# Designing a minibinder against a BFN domain-containing protein

The site on this BFN domain-containing protein from Actinomycetota mixes oily and charged side chains across strands, helices and loops. The chemical problem is to cover the nonpolar surface closely without burying a charge that has no partner.

Target sequence: MIEMELVGVRVELPASAPIVLLRESTDRGLFLPIFVGSAEATSIALAMDQVEPPRPITHDLLALVIQNLDAELQRVVVTEIRDKTFFAELHIRDGNGTKKISCRPSDAIAVALRMRTPIYVADEVLQQAGYHIPDDDDDQEEHVLAEFRDFLDDITPDDFLGEAL

The starting binder has 64 residues and three helices: RPSRRLRRFLRSFGIPLDDPEETFNFFNILFIALVDSIDDEEEYEEIAERYEEFEEGLIEWLRQ

In silico complex, binder last:
């Protein structure tokens, strides 16, 4: 299992479902984009921005239930990808030991943020669906992002009318 | 129909030019990673506006 950090969530996209972006905590920094539902993406965004609604939304309630049952959310794990669908587990410890509860990655991430719980991804999932931002030496993410920013500053309509041949 | 400039950018990062879905995912990864470190609202808005213009063109390409 590889520990992941939540980079961000993009809630409104013109052509696709919202995206949650995880990043591997190691130097190589593989990224895992997970397509999620709009309600779940909004819930994740609220947690990232530390916005507290006047009443608990579903993921707040889920965290409260776990806490009020004197249980601990030890970790969440994105365990498998099958036919482009990601599966996750909550690992919850109580007085009887650790229970593994199957769920969507979006729900796992939403509750993990609220409870400050580590997020993991199985090695096989990263191998199948992970993205590498290529590096040409050891500090490359910052370089790639700088190139991307420069690329965006120079966009013209011609970038999409160019010859494909 | 990606321009020569866009294709050179994609090729330098090993992104397949014949896979529009992978290209779309890659650019969303770059955008989210880029804006994650930006605290200045004006700077964020400028980058987001430029990316939205780019993304509209990218989506048209994906839909061909």
């Amino acid at each position: 299992m590889i520990e992941m950090e939540l980079v961000g969530v993009r809630v409104e996209l013109p052509a696709s479902a919202p995206i949650v972006l995880l990043r591997e905590s190691t130097d190589r920094g593989l990224f895992l984009p997970i397509f999620v539902g709009s309600a779940e993406a909004t819930s994740i965004a609220l947690a990232m921005d530390q916005v507290e609604p006047p009443r608990p939304i579903t993921h707040d309630l889920l965290a409260l239930v776990i806490q009020n049952l004197d249980a601990e959310l030890q970790r969440v794990v994105v365990t498998e990808i099958r036919d482009k669908t990601f599966f996750a587990e909550l690992h919850i410890r109580d007085g009887n030991g650790t229970k593994k509860i199957s769920c969507r990655p979006s729900d796992a991430i939403a509750v993990a943020l609220r409870m400050r719980t580590p997020i993991y991804v199985a090695d096989e999932v990263l191998q199948q669906a992970g993205y590498h931002i290529p590096d040409d030496d050891d500090d490359q993410e910052e370089h790639v992002l700088a190139e991307f920013r420069d690329f965006l500053d120079d966009i013209t309509p011609d970038d999409f009318l160019g010859e494909a041949l | 129909r990606p321009s020569r400039r866009l294709r050179r950018f994609l090729r330098s990062f090993g992104i397949p030019l014949d896979d529009p879905e992978e290209t779309f995912n890659f650019f969303n990864i770059l955008f989210i990673a880029l804006v994650d470190s930006i605290d200045d609202e004006e700077e964020y808005e400028e980058i987001a506006e430029r990316y939205e213009e780019f993304e509209e063109g990218l989506i048209e390409w994906l839909r061909q």

All structures and binding effects described here are predicted by computer, not measured. Each candidate carries one or more script-chosen mutations and is compared with the template, the best design up to that point.

## 1. Ile32 to His, Glu55 to Arg

These mutations yield a binder predicted to grip the target far less firmly than the template. Binder Ile32 originally rests against target Val7, Gly8, Arg10 and Leu21, while binder Glu55 forms a salt bridge with Arg10. The mutant cannot be placed reliably, so its contacts are unknown. A polar ring on a largely oily patch and a positive charge beside Arg10 are both plausible liabilities. The starting design remains the template.

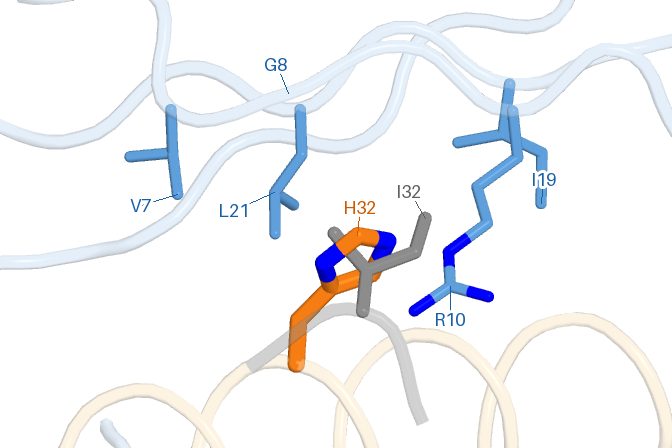
Ile32 to His near target Val7, Gly8, Arg10 and Leu21, with the old side chain gray, the new one orange and target residues blue. Throughout, dashed lines are the polar contacts of just the one model drawn; a bond that most other predictions lack is treated as absent in the text.

## 2. Ser3 to Asp, Leu34 to Phe, Leu58 to Ala

The thing to know about this trio is that it weakens the predicted interaction. In the template, Ser3 hydrogen-bonds to target Asp159, Leu34 lies against target Leu145, Phe148 and Arg149, and Leu58 meets target Phe160. No dependable bound arrangement emerges for the mutant. Charge repulsion, crowding or lost nonpolar contact could each contribute, and the template stands.

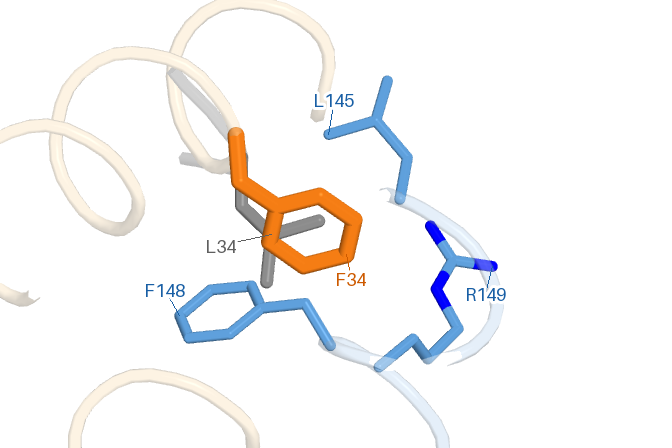
Leu34 to Phe near target Leu145, Phe148 and Arg149.

## 3. Glu43 to Asp, Arg50 to Gln

Introducing this pair leaves predicted affinity about unchanged. The shorter Asp43 loses the salt bridge to target Arg149. Binder Arg50 hydrogen-bonds to the backbone of target Leu152, Asp153 and Ile155, whereas Gln50 bonds to Arg149 and Asp153, which may compensate. Neither mutation is kept.

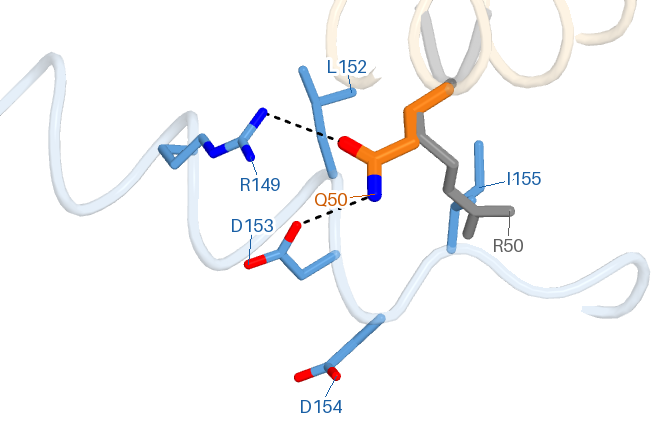
Arg50 to Gln near target Arg149, Leu152, Asp153 and Ile155.

## 4. Leu34 to Arg, Glu53 to Ile

This variant looks like neither a better nor a worse binder in the prediction. Arg34 only grazes target Leu145, giving up leucine's contacts with target Phe148 and Arg149. Binder position 53 has no lasting target contact in either form. The contacts do not explain why the loss is tolerated, and the template stays.

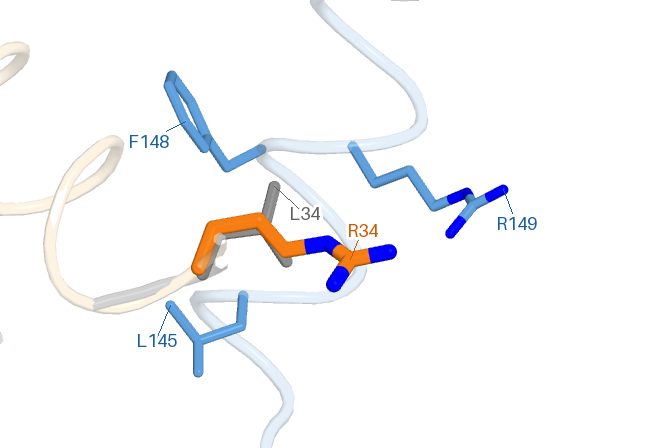
Leu34 to Arg near target Leu145, Phe148 and Arg149.

## 5. Glu22 to Arg, Tyr51 to Phe

The computed effect of this entry is favorable for binding. Arg22 still lies against target Tyr131 but lacks glutamate's hydrogen bond to it. Phe51 keeps tyrosine's contacts with target Arg10, Phe148 and Leu152. Shedding a hydroxyl may make the ring cheaper to bury, although the two effects cannot be separated. Both mutations enter the template.

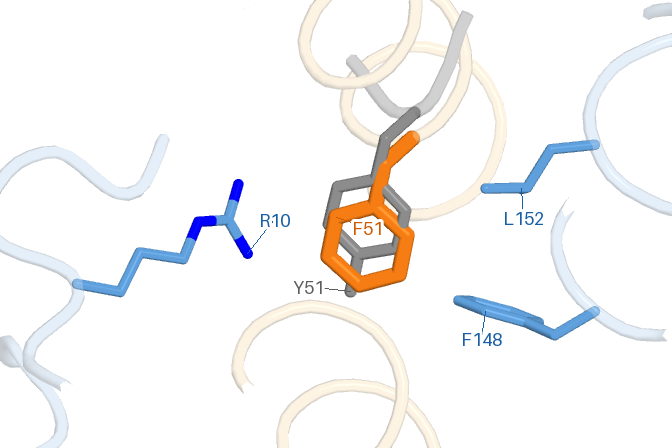
Tyr51 to Phe near target Arg10, Phe148 and Leu152.

## 6. Phe9 to Tyr

For this mutation, the predicted binding call is improved relative to the template. Binder Phe9 touches target Phe148 and Phe151, while Tyr9 retains only Phe151. Nearby, binder Leu6 gains contact with target Asp159 and binder Arg5 loses target Asp154. These shifts offer no clear reason for the gain. Tyr9 is carried forward.

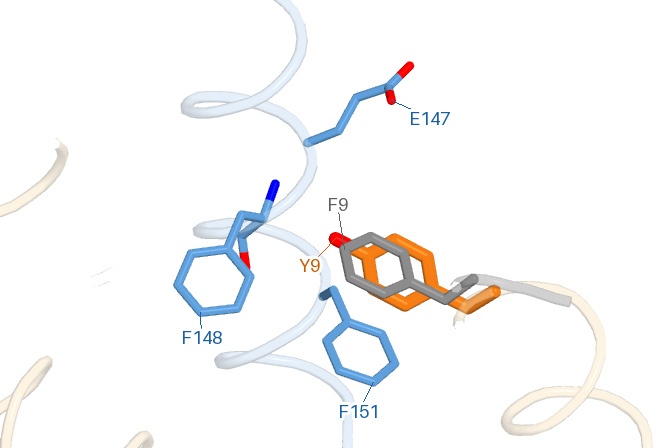
Phe9 to Tyr near target Glu147, Phe148 and Phe151.

## 7. Leu30 to Ala

Leu30 to Ala yields a binder expected to hold the target much less firmly. Leucine spans target Ile133 and Phe148, but alanine reaches only Phe148. The methyl group probably leaves a nonpolar space underfilled, and new contacts elsewhere do not make up the loss. The template keeps Leu30.

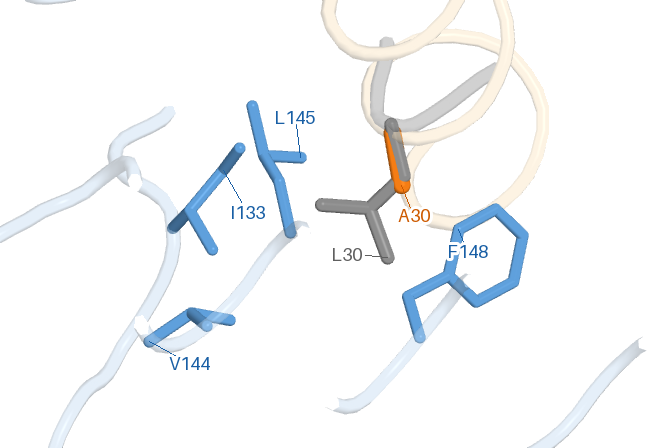
Leu30 to Ala near target Ile133, Val144, Leu145 and Phe148.

## 8. Ser3 to Asn, Phe31 to Tyr

Together, these mutations leave the predicted interaction essentially alone. Asn3 preserves serine's hydrogen bonding to target Asp159 and also touches target Gly162. Binder Tyr31 sits against target Arg10, as phenylalanine does. Both replacements appear to do the old jobs, and neither is adopted here.

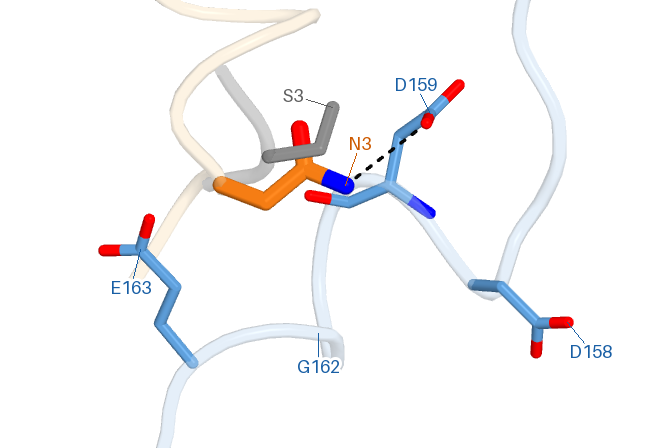
Ser3 to Asn near target Asp158, Asp159, Gly162 and Glu163.

## 9. Phe24 to Tyr

Introducing Tyr24 into the binder makes little difference to computed affinity. Phe24 has no persistent target contact in this template, whereas tyrosine meets target Leu13, Ala15 and Ser16. Extra contact with this loop seems to be worth little, so the template is unchanged.

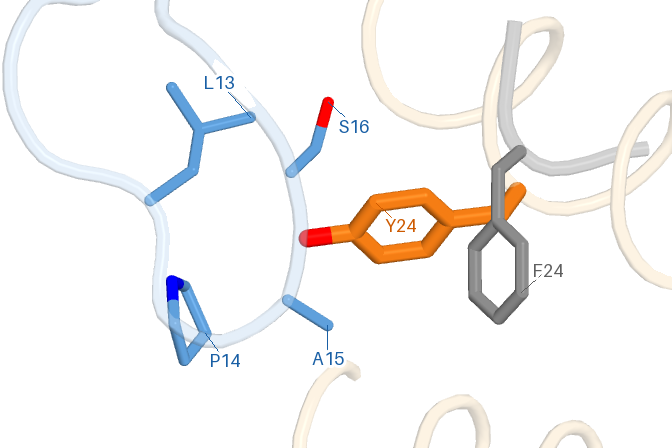
Phe24 to Tyr near target Leu13, Pro14, Ala15 and Ser16.

## 10. Pro2 to His, Ala33 to Leu

This variant is predicted to bind about as well as the template. Leu33 adds target Phe31 to alanine's contact with target Leu145. His2 meets target Asp158 and Leu161, where proline only brushes the target, but binder Arg1 and Ser3 lose hydrogen bonds to target Gly162 and Asp159, respectively. Gains and losses may cancel, and the pair is set aside.

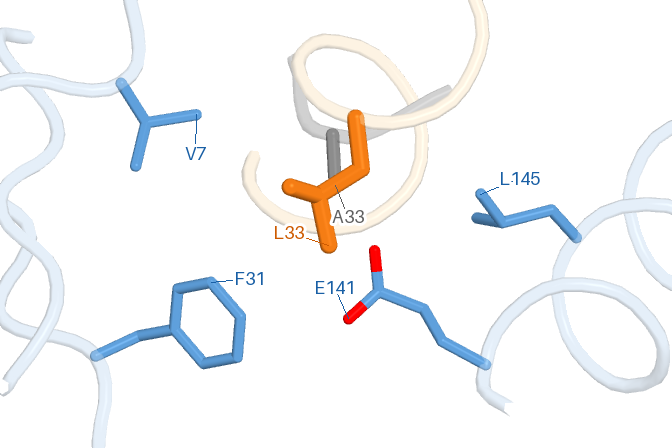
Ala33 to Leu near target Val7, Phe31, Glu141 and Leu145.

## 11. Ser3 to Asn, Asn25 to Gly

The modelled effect of this entry is strongly unfavorable for binding. Gly25 loses asparagine's hydrogen bond to target Tyr131 and its close fit against Tyr131 and target Phe35. Glycine also tends to destabilize helices. Asn3 now fails to hydrogen-bond to target Asp159, and binder Glu21 loses its salt bridge to target Lys84. Since Asn3 is tolerated in candidate 8, Gly25 is the likelier cause, though it is not tested alone. The template stands.

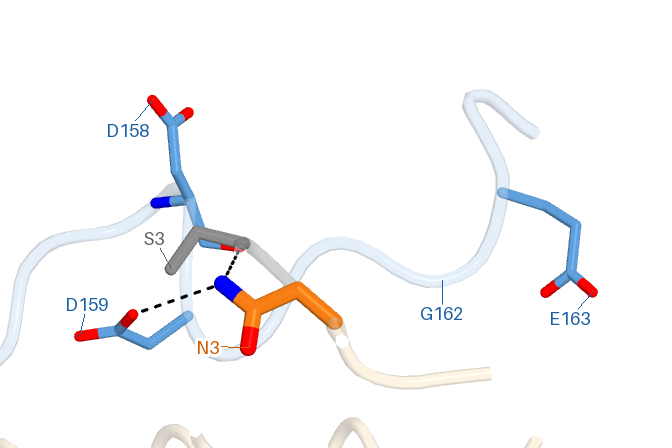
Ser3 to Asn near target Asp158, Asp159, Gly162 and Glu163.

## 12. Ile32 to Met, Glu43 to Asp, Glu52 to Arg

For this set, the predicted binding call is weakened. Met32 keeps target Gly8, Arg10 and Leu21 and gains Val9, but loses Val7 and Ile19. Asp43 retains the salt bridge to target Arg149, while Arg52 gives up a faint contact with Arg10. Flexible methionine may fit the target's strands less well than branched isoleucine, but its effect is not isolated. All three are dropped.

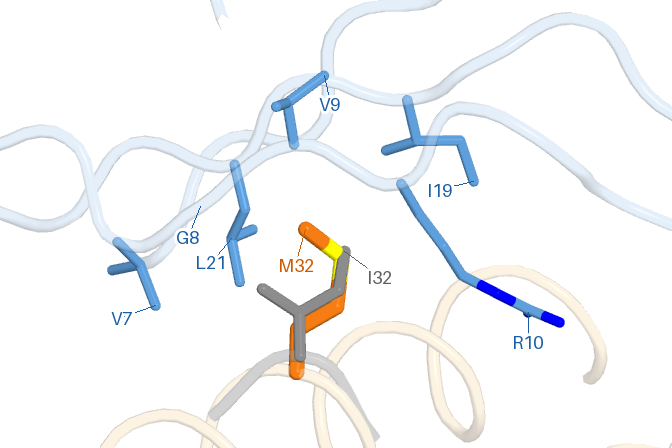
Ile32 to Met near target Val7, Gly8, Val9, Arg10, Ile19 and Leu21.

## 13. Pro2 to His, Phe31 to Tyr, Gly57 to Asn

These mutations yield a binder predicted to grip more firmly than the template. His2 makes no lasting target contact, and binder Tyr31 stays against target Arg10. Asn57 settles onto target Phe160, which glycine scarcely reaches. The first two mutations appear earlier in neutral candidates, which hints at a role for Asn57 without establishing it. All three join the template.

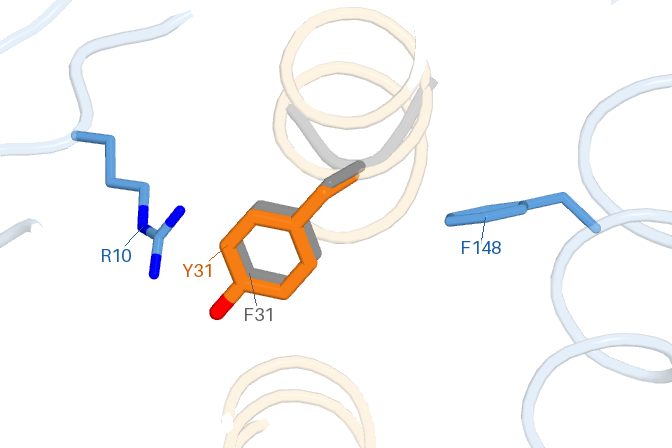
Phe31 to Tyr near target Arg10 and Phe148.

## 14. Asn28 to Gln, Ala33 to Leu, Trp61 to Phe

This combination strengthens the predicted interaction. Gln28 preserves the hydrogen bond to target Arg10 and the contact with target Ile19. Leu33 again extends from target Leu145 to target Phe31. Phe61 keeps target Phe160 but sheds tryptophan's contacts with target Gly162, Glu163 and Ala164. Better nonpolar filling may help, yet Leu33 brings no net gain in candidate 10, so the credit stays with the group. It becomes the template.

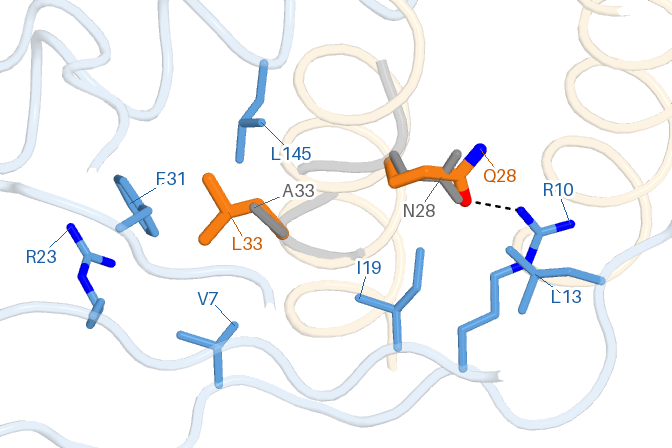
Ala33 to Leu and Asn28 to Gln near target Arg10, Ile19, Phe31 and Leu145.

## 15. Ser12 to Lys

Introducing Lys12 leaves expected affinity about where it is. Serine has no steady partner on the target, while lysine forms a salt bridge with target Glu147. Water competes for both charges, which may explain why the pairing adds so little. Ser12 stays.

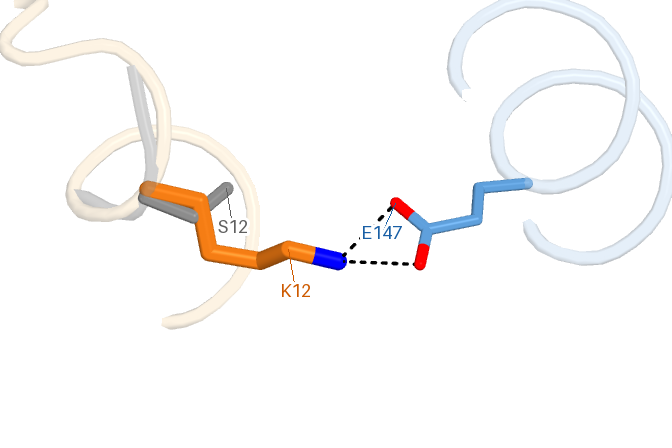
Ser12 to Lys near target Glu147.

## 16. Leu30 to Ala

On the current template, the Ala30 variant looks like a worse binder in the prediction. As in candidate 7, it keeps target Phe148 and loses target Ile133. The penalty is smaller here, but its recurrence supports a need for nonpolar bulk at this position. Leu30 is retained.

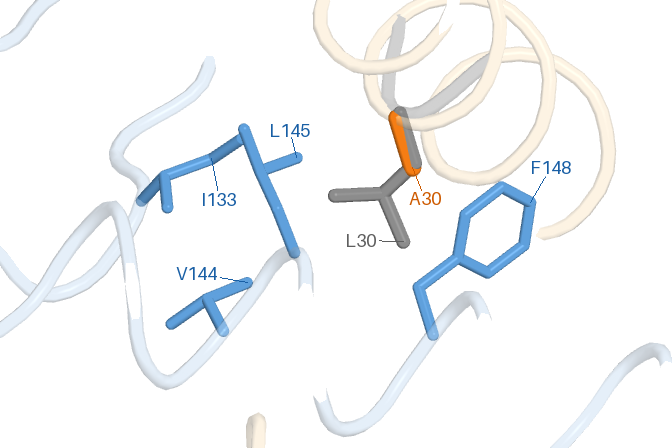
Leu30 to Ala near target Ile133, Val144, Leu145 and Phe148.

## 17. Leu33 to Lys, Glu52 to Trp, Arg63 to Gln

The computed effect of this entry is unfavorable for binding. Lys33 keeps target Phe31 but trades target Leu145 for a salt bridge with target Glu141, and binder Leu30 loses target Ile133. Trp52 gains contact with target Glu12, Leu13 and Pro14, while Gln63 loses a slight touch on target Ala15. A charge among nonpolar neighbors may cost more than its bridge repays, though any of the three could contribute. None is kept.

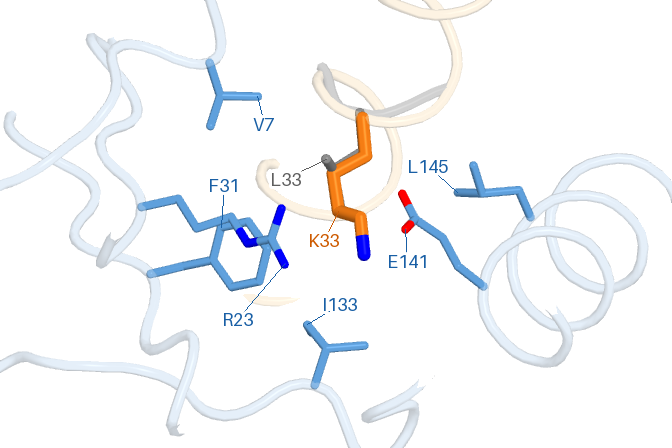
Leu33 to Lys near target Phe31, Ile133, Glu141 and Leu145.

## 18. Arg5 to Lys, Arg7 to Asp

For this pair, the predicted binding call is improved. Lys5 preserves arginine's salt bridge to target Asp159 and backbone hydrogen bond to target Asp154, and adds a salt bridge to Asp154, while losing target Phe151 and Ile155. Binder position 7 has no steady target contact either way. Fuller pairing with the acidic patch is a plausible explanation, but an indirect effect of Asp7 remains possible. Binder Leu30 also loses target Ile133, so that contact alone seems dispensable. Both mutations enter the template.

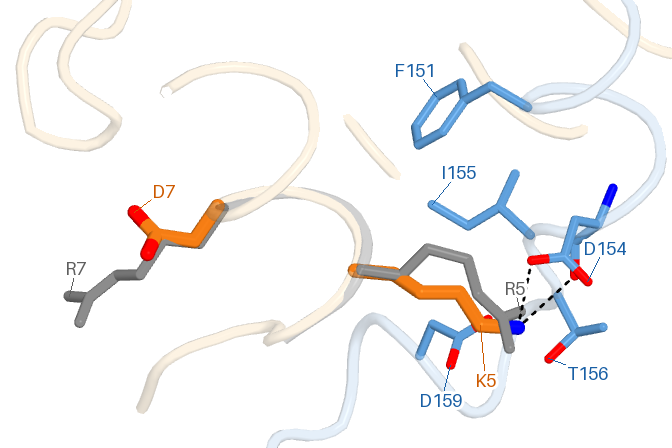
Arg5 to Lys and Arg7 to Asp near target Phe151, Asp154, Ile155 and Asp159.

## 19. Phe24 to Tyr, Ile47 to Val

These mutations yield a binder predicted to grip about as firmly as the template. Tyr24 adds a hydrogen bond to the existing contact with target Ser16, while the shorter Val47 nearly loses touch with target Arg149. The effects may be small or may offset each other. The template stays.

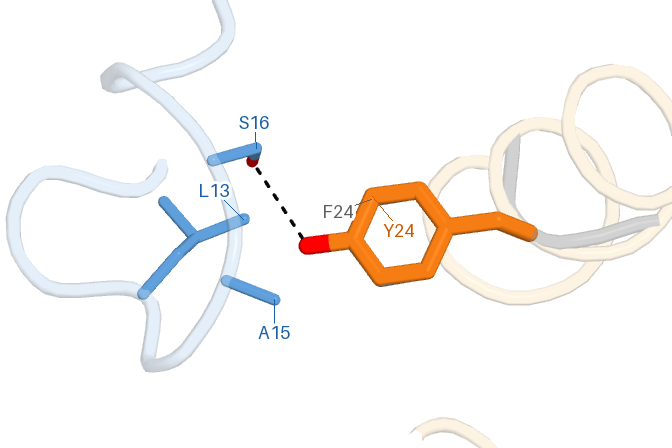
Phe24 to Tyr near target Leu13, Ala15 and Ser16.

## What the predictions favor

Candidate 18 is the best design overall, with a confidently modelled interface and far better predicted binding than the start.

Final sequence: RHSRKLDRYLRSFGIPLDDPERTFNFFQILYILLVDSIDDEEEYEEIAERFEEFEENLIEFLRQ

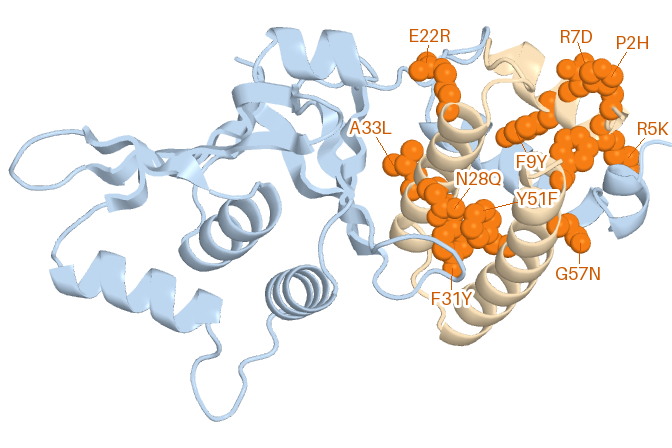
The final complex, with the target pale blue, the binder pale orange and side chains that differ from the start as orange spheres.

The predictions favor a nonpolar center on the binder's second helix. Binder Ile29, Ile32 and Leu33 cover the target's strands around Leu21 and Phe31, while binder Leu30 lies against target Phe148. Leu30 has the clearest support, since shrinking it alone lowers predicted binding on both templates tested. Binder Tyr9, Phe27, Phe51, Phe54 and Phe61 provide aromatic cover for the surface formed by target Phe148, Phe151, Leu152 and Phe160, with binder Asn57 also meeting Phe160.

The favored polar groups have specific partners. Binder Asn25 hydrogen-bonds to target Tyr131, binder Gln28 and Glu55 engage target Arg10, and binder Lys5 pairs with target Asp154 and Asp159. Binder positions 12, 24, 34, 43 and 50 tolerate at least some substitution, and an added salt bridge or hydrogen bond does not by itself ensure a predicted gain.

The predictions argue against alanine at binder position 30. More tentatively, because these mutations come in groups, they also disfavor glycine at 25, histidine or methionine at 32, lysine at 33 and a positive charge at 55, facing target Arg10.